Biochemist: The target is a DUF4124 domain-containing protein from the Pseudomonas aeruginosa group: GYKVLNDQGRVIRTVPPAPTAEELRQRKAAQAQASSDAQLLRLYSSLEDVDRARERRLAELDGLSSVARGNLQSLKLQQANLQGQAANQERAGRPVAQALVDQLDDLKQEEKRLQGEIGRFQKAREDAERTYAADRARLSQLLGVSP

The starting minibinder is: MDKEEFDELYEIFRALLDFVTKFGKKYGGNPAGQKILRKMNKILVKLYDILEEIEEEEEDDDE

In silico complex, binder last:
């Protein structure tokens, strides 16, 4: 920075120093935080609004998981039944029917899909919990209220 | 998709989730109900996937 003087030695203009690379990074981070804060204030008017959104989202993920787990349970009972049918055919000295083999293969693929869904929704639930907790804490600061 | 359209699709998803949950409690104990529930679950998850995809595109929007 520097000062511009008139012919009488009086300061007529002050030119501030150019920002450093660190000062530019700090300004960019502050702008990002302000944008994030503004988004929170647009989404939520109170901590109660965050809590309602959290409850709704977690209930949805719990519902999706419950449906998948119920289907997996019924699928495993069907697998045990078909496996028993295959064992009976072998004890009778017969080859296991190809339709039965195909059904067991189909159920195995479906089991893998359902296990993947359950894991996916469980992870989404954990991620959502972290996000809502962070948003709630920041909103508490922005609104000046107790957690 | 605009916000009103998204909200409408989301409410259809919520209604389907509620219906599938109730159907499972009532009919999940017999083989015909179990077969239907597996098909309904696949539809439910596809709709959930569609909603997620729309939300991700909207997060990348913007200005």
């Amino acid at each position: 920075g520097y000062k511009v003087l008139n012919d009488q030695g009086r300061v007529i203009r002050t030119v501030p120093p150019a920002p450093t690379a660190e000062e530019l990074r700090q300004r960019k981070a502050a702008q990002a935080q302000a944008s994030s804060d503004a988004q929170l204030l647009r989404l939520y008017s109170s901590l109660e609004d965050v809590d309602r959104a959290r409850e709704r989202r977690l209930a949805e993920l719990d519902g999706l998981s419950s449906v998948a787990r119920g289907n997996l349970q019924s699928l495993k009972l069907q697998q045990a039944n078909l496996q028993g049918q295959a064992a009976n055919q072998e004890r009778a000295g017969r080859p296991v029917a190809q339709a039965l083999v195909d059904q067991l293969d189909d159920l195995k693929q479906e089991e893998k899909r359902l296990q993947g869904e359950i894991g996916r929704f469980q992870k989404a639930r954990e991620d959502a919990e972290r996000t809502y907790a962070a948003d709630r804490a920041r909103l508490s600061q922005l609104l000046g209220v107790s957690p | 998709m605009d916000k009103e359209e998204f909200d409408e699709l989301y409410e259809i998803f919520r209604a389907l989730l509620d219906f599938v949950t109730k159907f499972g409690k009532k009919y999940g104990g017999n083989p015909a109900g179990q077969k239907i529930l597996r098909k309904m679950n696949k539809i439910l998850v596809k709709l959930y996937d569609i909603l997620e995809e729309i939300e991700e595109e909207e997060e990348d929007d913007d200005e």

Structural biologist: All the structures and binding changes here come from computation, not from experiment.

Biochemist: The first step is D62E. What does the binder's Asp62 touch?

Structural biologist: It sits in the acidic tail, with no lasting hold on the target. Predicted affinity is essentially unchanged. Glu62 finds no partner either, so the starting design remains the incumbent.

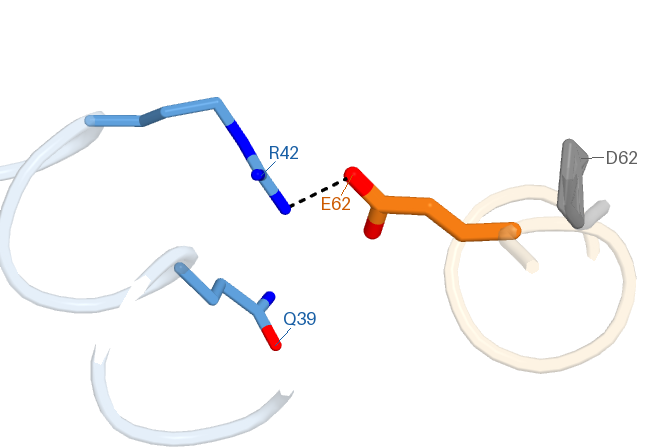
D62E beside target Gln39 and Arg42, with the old side chain gray, the new one orange and target residues blue. Dashes in these pictures mark polar contacts in a single prediction; the description keeps to bonds found in a majority of the models.

Biochemist: What about E11R, L37G, R38K and L44W together?

Structural biologist: Glu11, on the binder's first helix, forms a salt bridge with target Arg56. On its second helix, Leu37 and Arg38 lie against target Asn71, Arg38 hydrogen-bonds to target Gln78, and Leu44 meets target Leu64. The variant is predicted to bind far more weakly, with no reliable placement on the target. Charge reversal opposite an arginine, a helix-loosening glycine and an oversized tryptophan are all plausible causes.

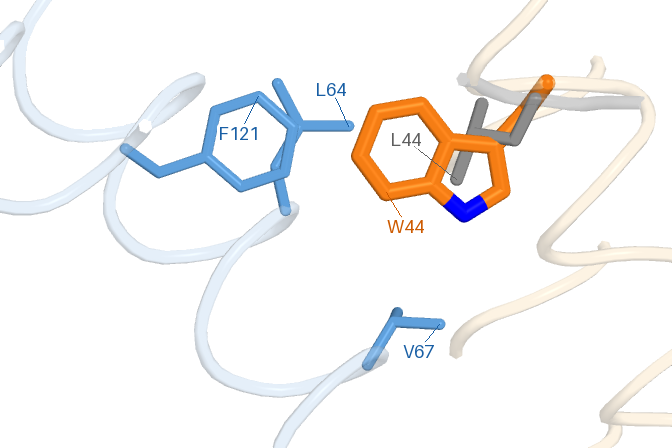
L44W with target Leu64, Val67 and Phe121, the variant overlaid on the earlier pose.

Biochemist: And R14Y alone?

Structural biologist: Binder Arg14 pairs with target Glu60 while resting against the similarly charged target Arg56. The swap comes out behind in the prediction. Tyr14 contacts and hydrogen-bonds to both, but the salt bridge is gone, and binder Leu17 slips off target Leu64. In this setting, those losses may outweigh the relief from repulsion.

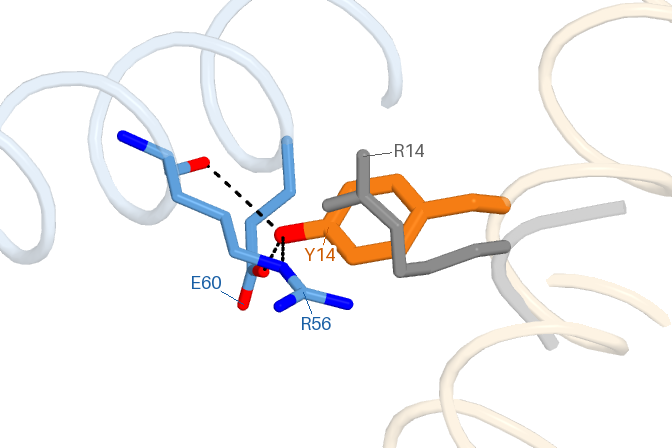
R14Y with target Arg56 and Glu60.

Biochemist: How does N41E fare?

Structural biologist: Asn41, midway along the binder's second helix, touches target Val67 and hydrogen-bonds to target Glu117. Predicted affinity increases, making this the incumbent. Glu41 keeps the Val67 contact and forms a salt bridge with target Arg113, which apparently outweighs having target Glu110 and Glu117 nearby. Elsewhere, the backbone of binder Leu37 gains a hydrogen bond to target Asn71, and binder Glu52 switches from target Arg120 to Arg57.

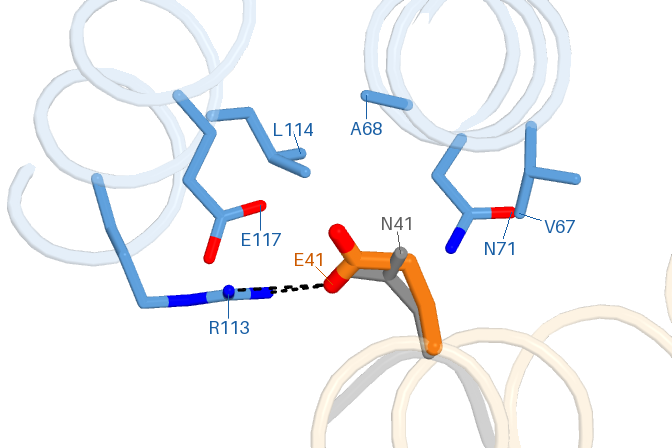
N41E among target Val67, Asn71, Arg113 and Glu117.

Biochemist: What happens with E63Q?

Structural biologist: Glu63 ends the binder and has no stable partner. The calculation sees little difference. Gln63 is equally unengaged, which probably explains why the charge hardly matters. The incumbent stays.

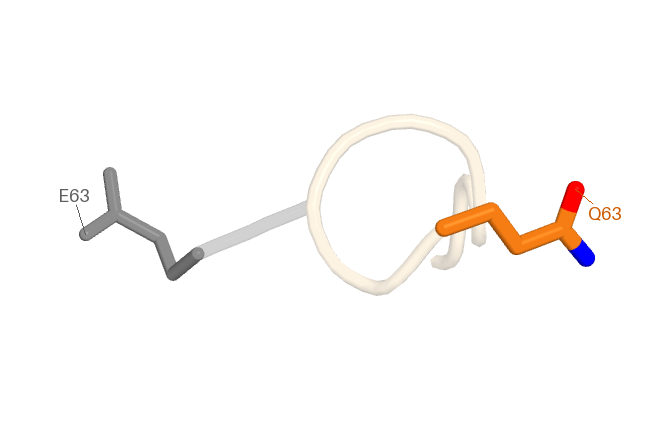
E63Q, with the old binder overlaid on the new pose and no target residue close enough to draw.

Biochemist: Take E11Y, R14M, L37F and V45W.

Structural biologist: Binder Glu11 and Arg14 form salt bridges with target Arg56 and Glu60, respectively. Binder Leu37 has its backbone bond to target Asn71, and binder Val45 nestles against target Glu117 and Phe121. The set is strongly disfavored by the calculation, and no dependable pose emerges. Both bridging charges are removed, and tryptophan may not fit where valine did, but no swap can be singled out.

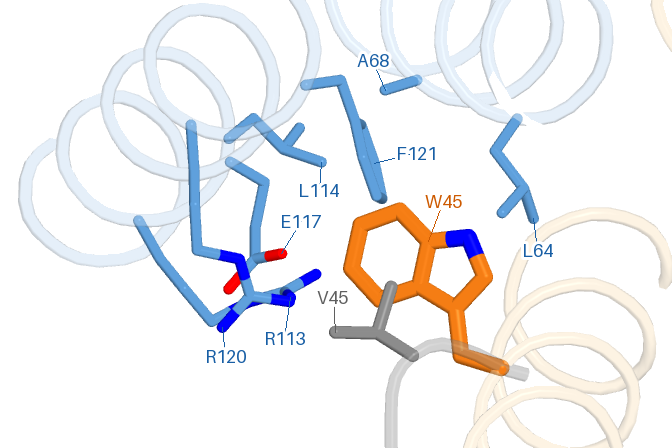
V45W among target Leu64, Leu114, Glu117 and Phe121.

Biochemist: Now F13W, R14Y, L37F and K42R?

Structural biologist: Binder Phe13 rests on target Leu64, and Arg14 and Leu37 are as just described. Binder Lys42 pairs with target Glu110 and lies alongside target Arg113. This combination is predicted to bind more tightly and becomes the incumbent.

Trp13 covers target Glu60 as well as Leu64, and Tyr14 hydrogen-bonds to that glutamate. Phe37 spreads over target Gly70, Asn71 and Ser74, where glycine's missing side chain leaves room for a ring. The binder's Arg42 keeps the lysine's partners. The backbones of binder Gly28 and Arg38 gain hydrogen bonds to target Ser74 and Asn71, respectively, while binder Glu11 loses its salt bridge. Broader aromatic packing may explain the gain, but the credit belongs to the set: R14Y alone was disfavored, and L37F also appeared in a disfavored group.

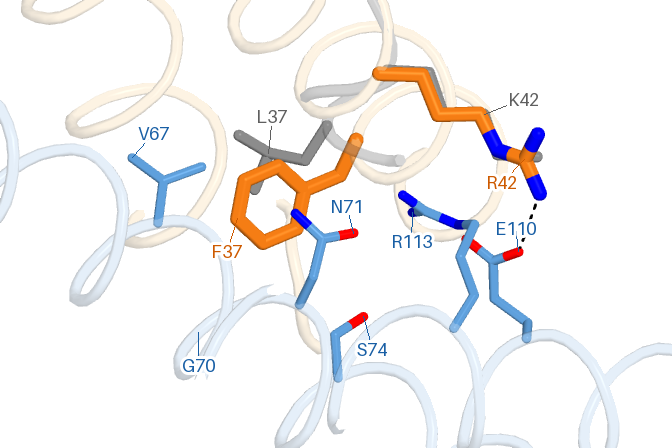
K42R and L37F with target Gly70, Asn71, Ser74, Glu110 and Arg113.

Biochemist: What does D2N do?

Structural biologist: Asp2, at the binder's amino end, makes no sustained target contact. The variant comes out about level. Asn2 is also free of the target, and a new backbone hydrogen bond from binder Phe37 to target Asn71 brings no clear benefit. The swap is not kept.

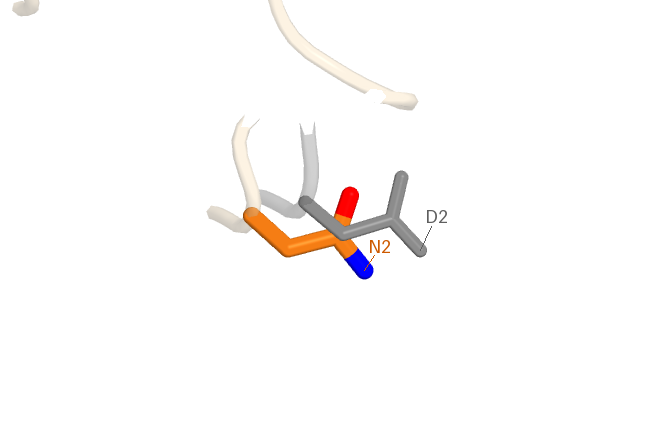
D2N, with no target residue near enough to show.

Biochemist: Consider Y10K, R42P, L44F and E52D.

Structural biologist: Binder Tyr10 lies against target Glu60 and hydrogen-bonds to it, and binder Arg42 pairs with target Glu110. Binder Leu44 covers target Leu64 and Val67, while binder Glu52 pairs with target Arg57. Predicted affinity decreases sharply. Lys10 forms a salt bridge with Glu60, and Phe44 and Asp52 keep their predecessors' partners, but Pro42 only grazes target Arg113. Proline is a natural suspect, since it removes a salt bridge and disrupts a helix's backbone hydrogen bonding, though it is not tested alone.

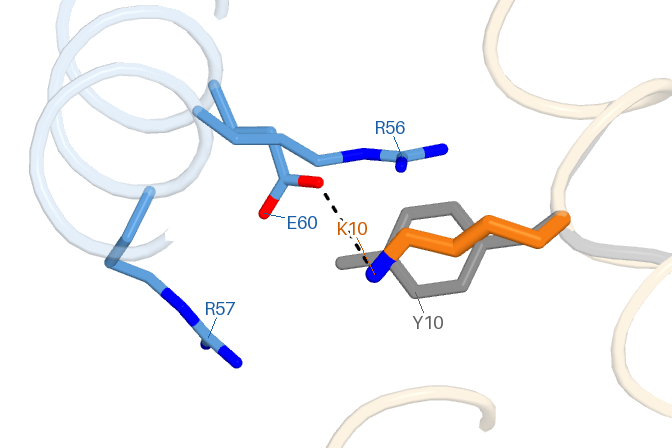
Y10K with target Arg56, Arg57 and Glu60.

Biochemist: How about Y10W, E59R, D62E and E63Q?

Structural biologist: Binder Tyr10 holds target Glu60. At the binder's far end, Glu59 brushes target Gln39 and Leu43, Glu63 brushes the target's Arg42, and Asp62 is unattached. The variant falls far behind in the prediction and adopts a different pose. Trp10 lies on target Arg56 instead of Glu60. Arg59 engages the target's Leu43, Tyr44 and Asp49, while Glu62 and Gln63 touch little or nothing. Those two swaps were neutral individually, so suspicion falls on the other two, whose new contacts may come at the expense of the earlier arrangement.

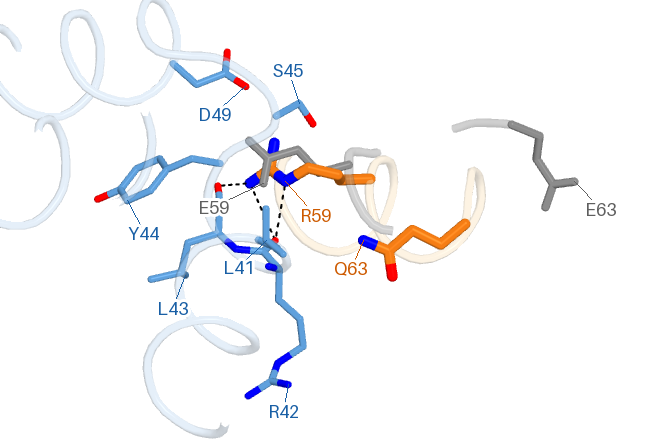
E59R and E63Q near target Arg42, Leu43, Tyr44 and Asp49, with the old binder overlaid on the new pose.

Biochemist: And F6L?

Structural biologist: Phe6, early in the binder's first helix, has no persistent target contact. The leucine variant is predicted to bind much more weakly, and its position on the target is uncertain. The contacts don't explain this. The ring might support the binder's own fold, but that is conjecture.

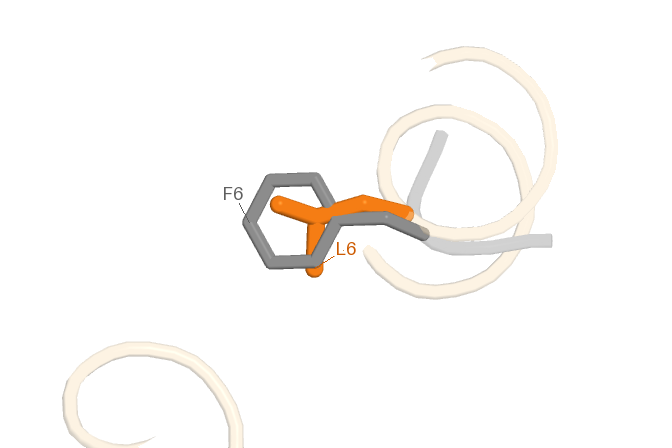
F6L overlaid on the earlier pose, with no target residue within drawing range.

Biochemist: What comes of Y10F, Y48H, E52A and E55D?

Structural biologist: Binder Tyr10 and Tyr48 both hydrogen-bond to target Glu60, and Tyr48 also reaches target Arg57 and Leu64. Binder Glu52 and Glu55 form salt bridges with that arginine. The calculation heavily disfavors the set and gives no trustworthy pose. Removing both hydroxyls and one carboxylate while shortening the other may strip too much from this polar patch at once.

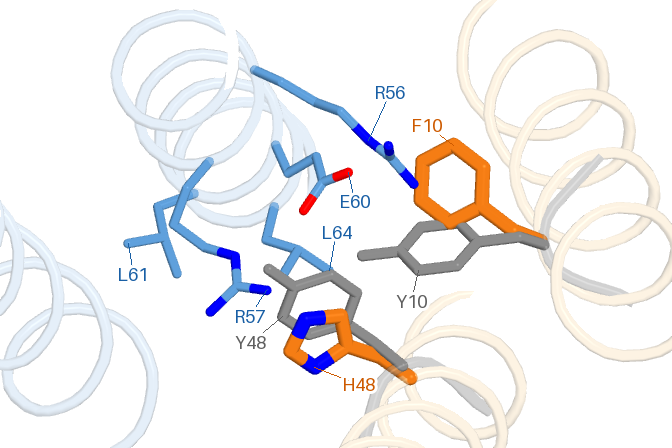
Y48H and Y10F with target Arg57, Glu60 and Leu64, the variant overlaid on the earlier pose.

Biochemist: What about T21K?

Structural biologist: Thr21, on the binder's first helix, just skims target Val67. Predicted binding stays about the same. Lys21 reaches target Gly63, and binder Arg38 trades its hydrogen bond to target Gln78 for a salt bridge with target Asp106. The gains and losses may simply cancel, and the incumbent stands.

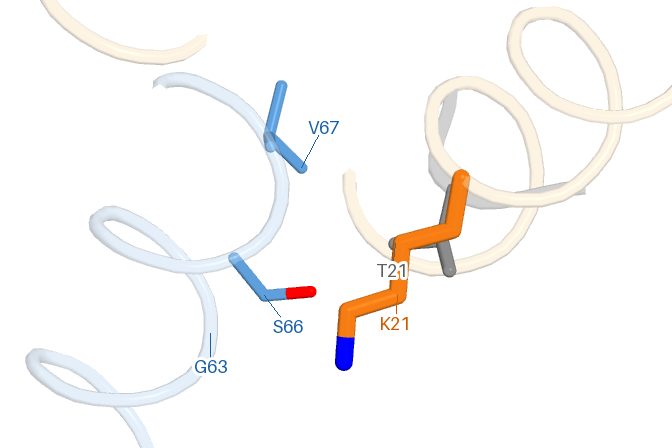
T21K with target Gly63, Ser66 and Val67.

Biochemist: Suppose we combine L17R, G28L, Q34M and E41R.

Structural biologist: Binder Leu17 sits over target Gly63, and Gly28, in the binder's connecting loop, bonds to target Ser74 through its backbone. Binder Gln34 touches target Gln78, and binder Glu41 pairs with target Arg113. There is a large drop in predicted affinity, with no convincing pose. Arg41 would set a positive charge against Arg113, Arg17 could crowd a close approach between helices, and Leu28 could strain the turn. Their separate effects are unknown.

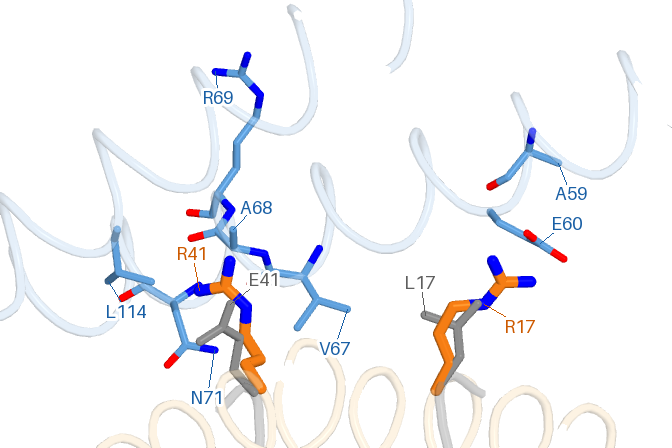
E41R and L17R near target Glu60, Val67 and Asn71, the variant overlaid on the earlier pose.

Biochemist: And E59D?

Structural biologist: Glu59, late in the binder's second helix, has only glancing contact with target Gln39 and Leu43. The calculation favors neither version. Asp59 keeps the charge and still brushes Gln39, so there is probably little to lose. The incumbent is retained.

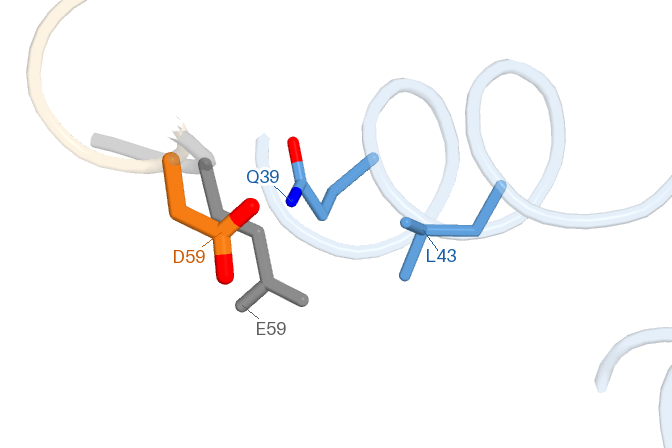
E59D with target Gln39 and Leu43.

Biochemist: How does G29N compare?

Structural biologist: Gly29, in the binder's loop, scarcely reaches target Leu77. The prediction is roughly a tie. Asn29 settles against Leu77, and binder Phe37 adds contact with target Val67, but binder Glu41 moves near the similarly charged target Glu110, perhaps offsetting any gain. Glycine stays.

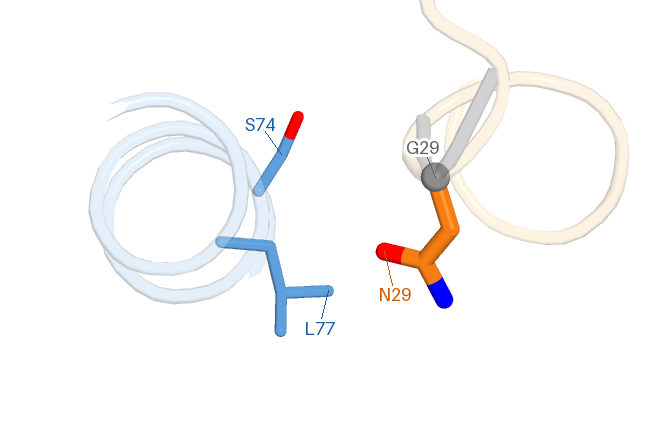
G29N with target Ser74 and Leu77.

Biochemist: What about Y14W, Y48L, D49Q and E52D?

Structural biologist: Binder Tyr14 and Tyr48 hydrogen-bond to target Glu60, with Tyr48 also holding target Arg57 and Leu64. Binder Asp49 and Glu52 pair with target Arg120 and Arg57, respectively. Predicted affinity hardly moves, although the pose shifts. Trp14 rests on target Ala59 and Glu60, Leu48 on Glu60, and Asp52 keeps its salt bridge, while Gln49 has no regular partner. Binder Phe6 and Tyr10 now lean on target Arg56. New packing may compensate for the lost polar bonds, so neither replaced tyrosine seems indispensable. The incumbent is unchanged.

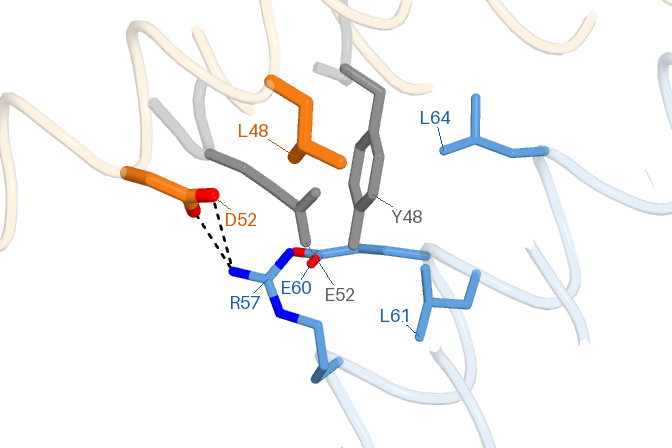
Y48L and E52D with target Arg57, Glu60, Leu61 and Leu64.

Biochemist: Which design is best overall?

Structural biologist: The one carrying N41E plus F13W, R14Y, L37F and K42R. It is predicted to bind more tightly than the start, with a confidently modelled interface: MDKEEFDELYEIWYALLDFVTKFGKKYGGNPAGQKIFRKMERILVKLYDILEEIEEEEEDDDE

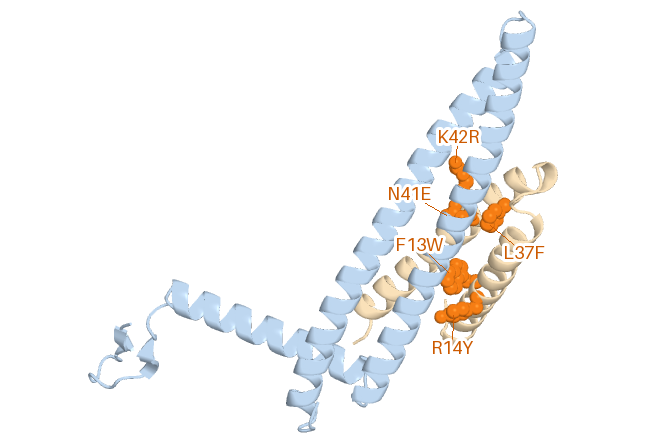
The whole final complex, with the target pale blue, the binder pale orange and side chains that differ from the start as orange spheres.

Biochemist: So what does this target want from a binder?

Structural biologist: The predictions favor two helices with a hydrophobic middle and matched charges around it. Binder Trp13, Leu17, Val20, Leu44 and Val45 cover target Gly63, Leu64, Val67 and Phe121, and binder Phe37 lies over target Gly70 to Ser74. Target Glu60 takes hydrogen bonds from binder Tyr10, Tyr14 and Tyr48, though the latter two can be replaced as part of a set.

The best-supported single choice is glutamate at binder position 41, facing target Arg113. The favored design also has a basic side chain at binder position 42 for target Glu110, and acidic ones at 52 and 55 for target Arg57. Conservative swaps at the binder's ends make little difference.

The predictions argue against replacing binder Phe6 with leucine or making R14Y alone. More tentatively, since the evidence comes from combined swaps, they disfavor losing binder Tyr10, putting proline or glycine in the second helix, placing tryptophan at binder positions 44 or 45, and pointing positive charges at the target's arginines in place of glutamates.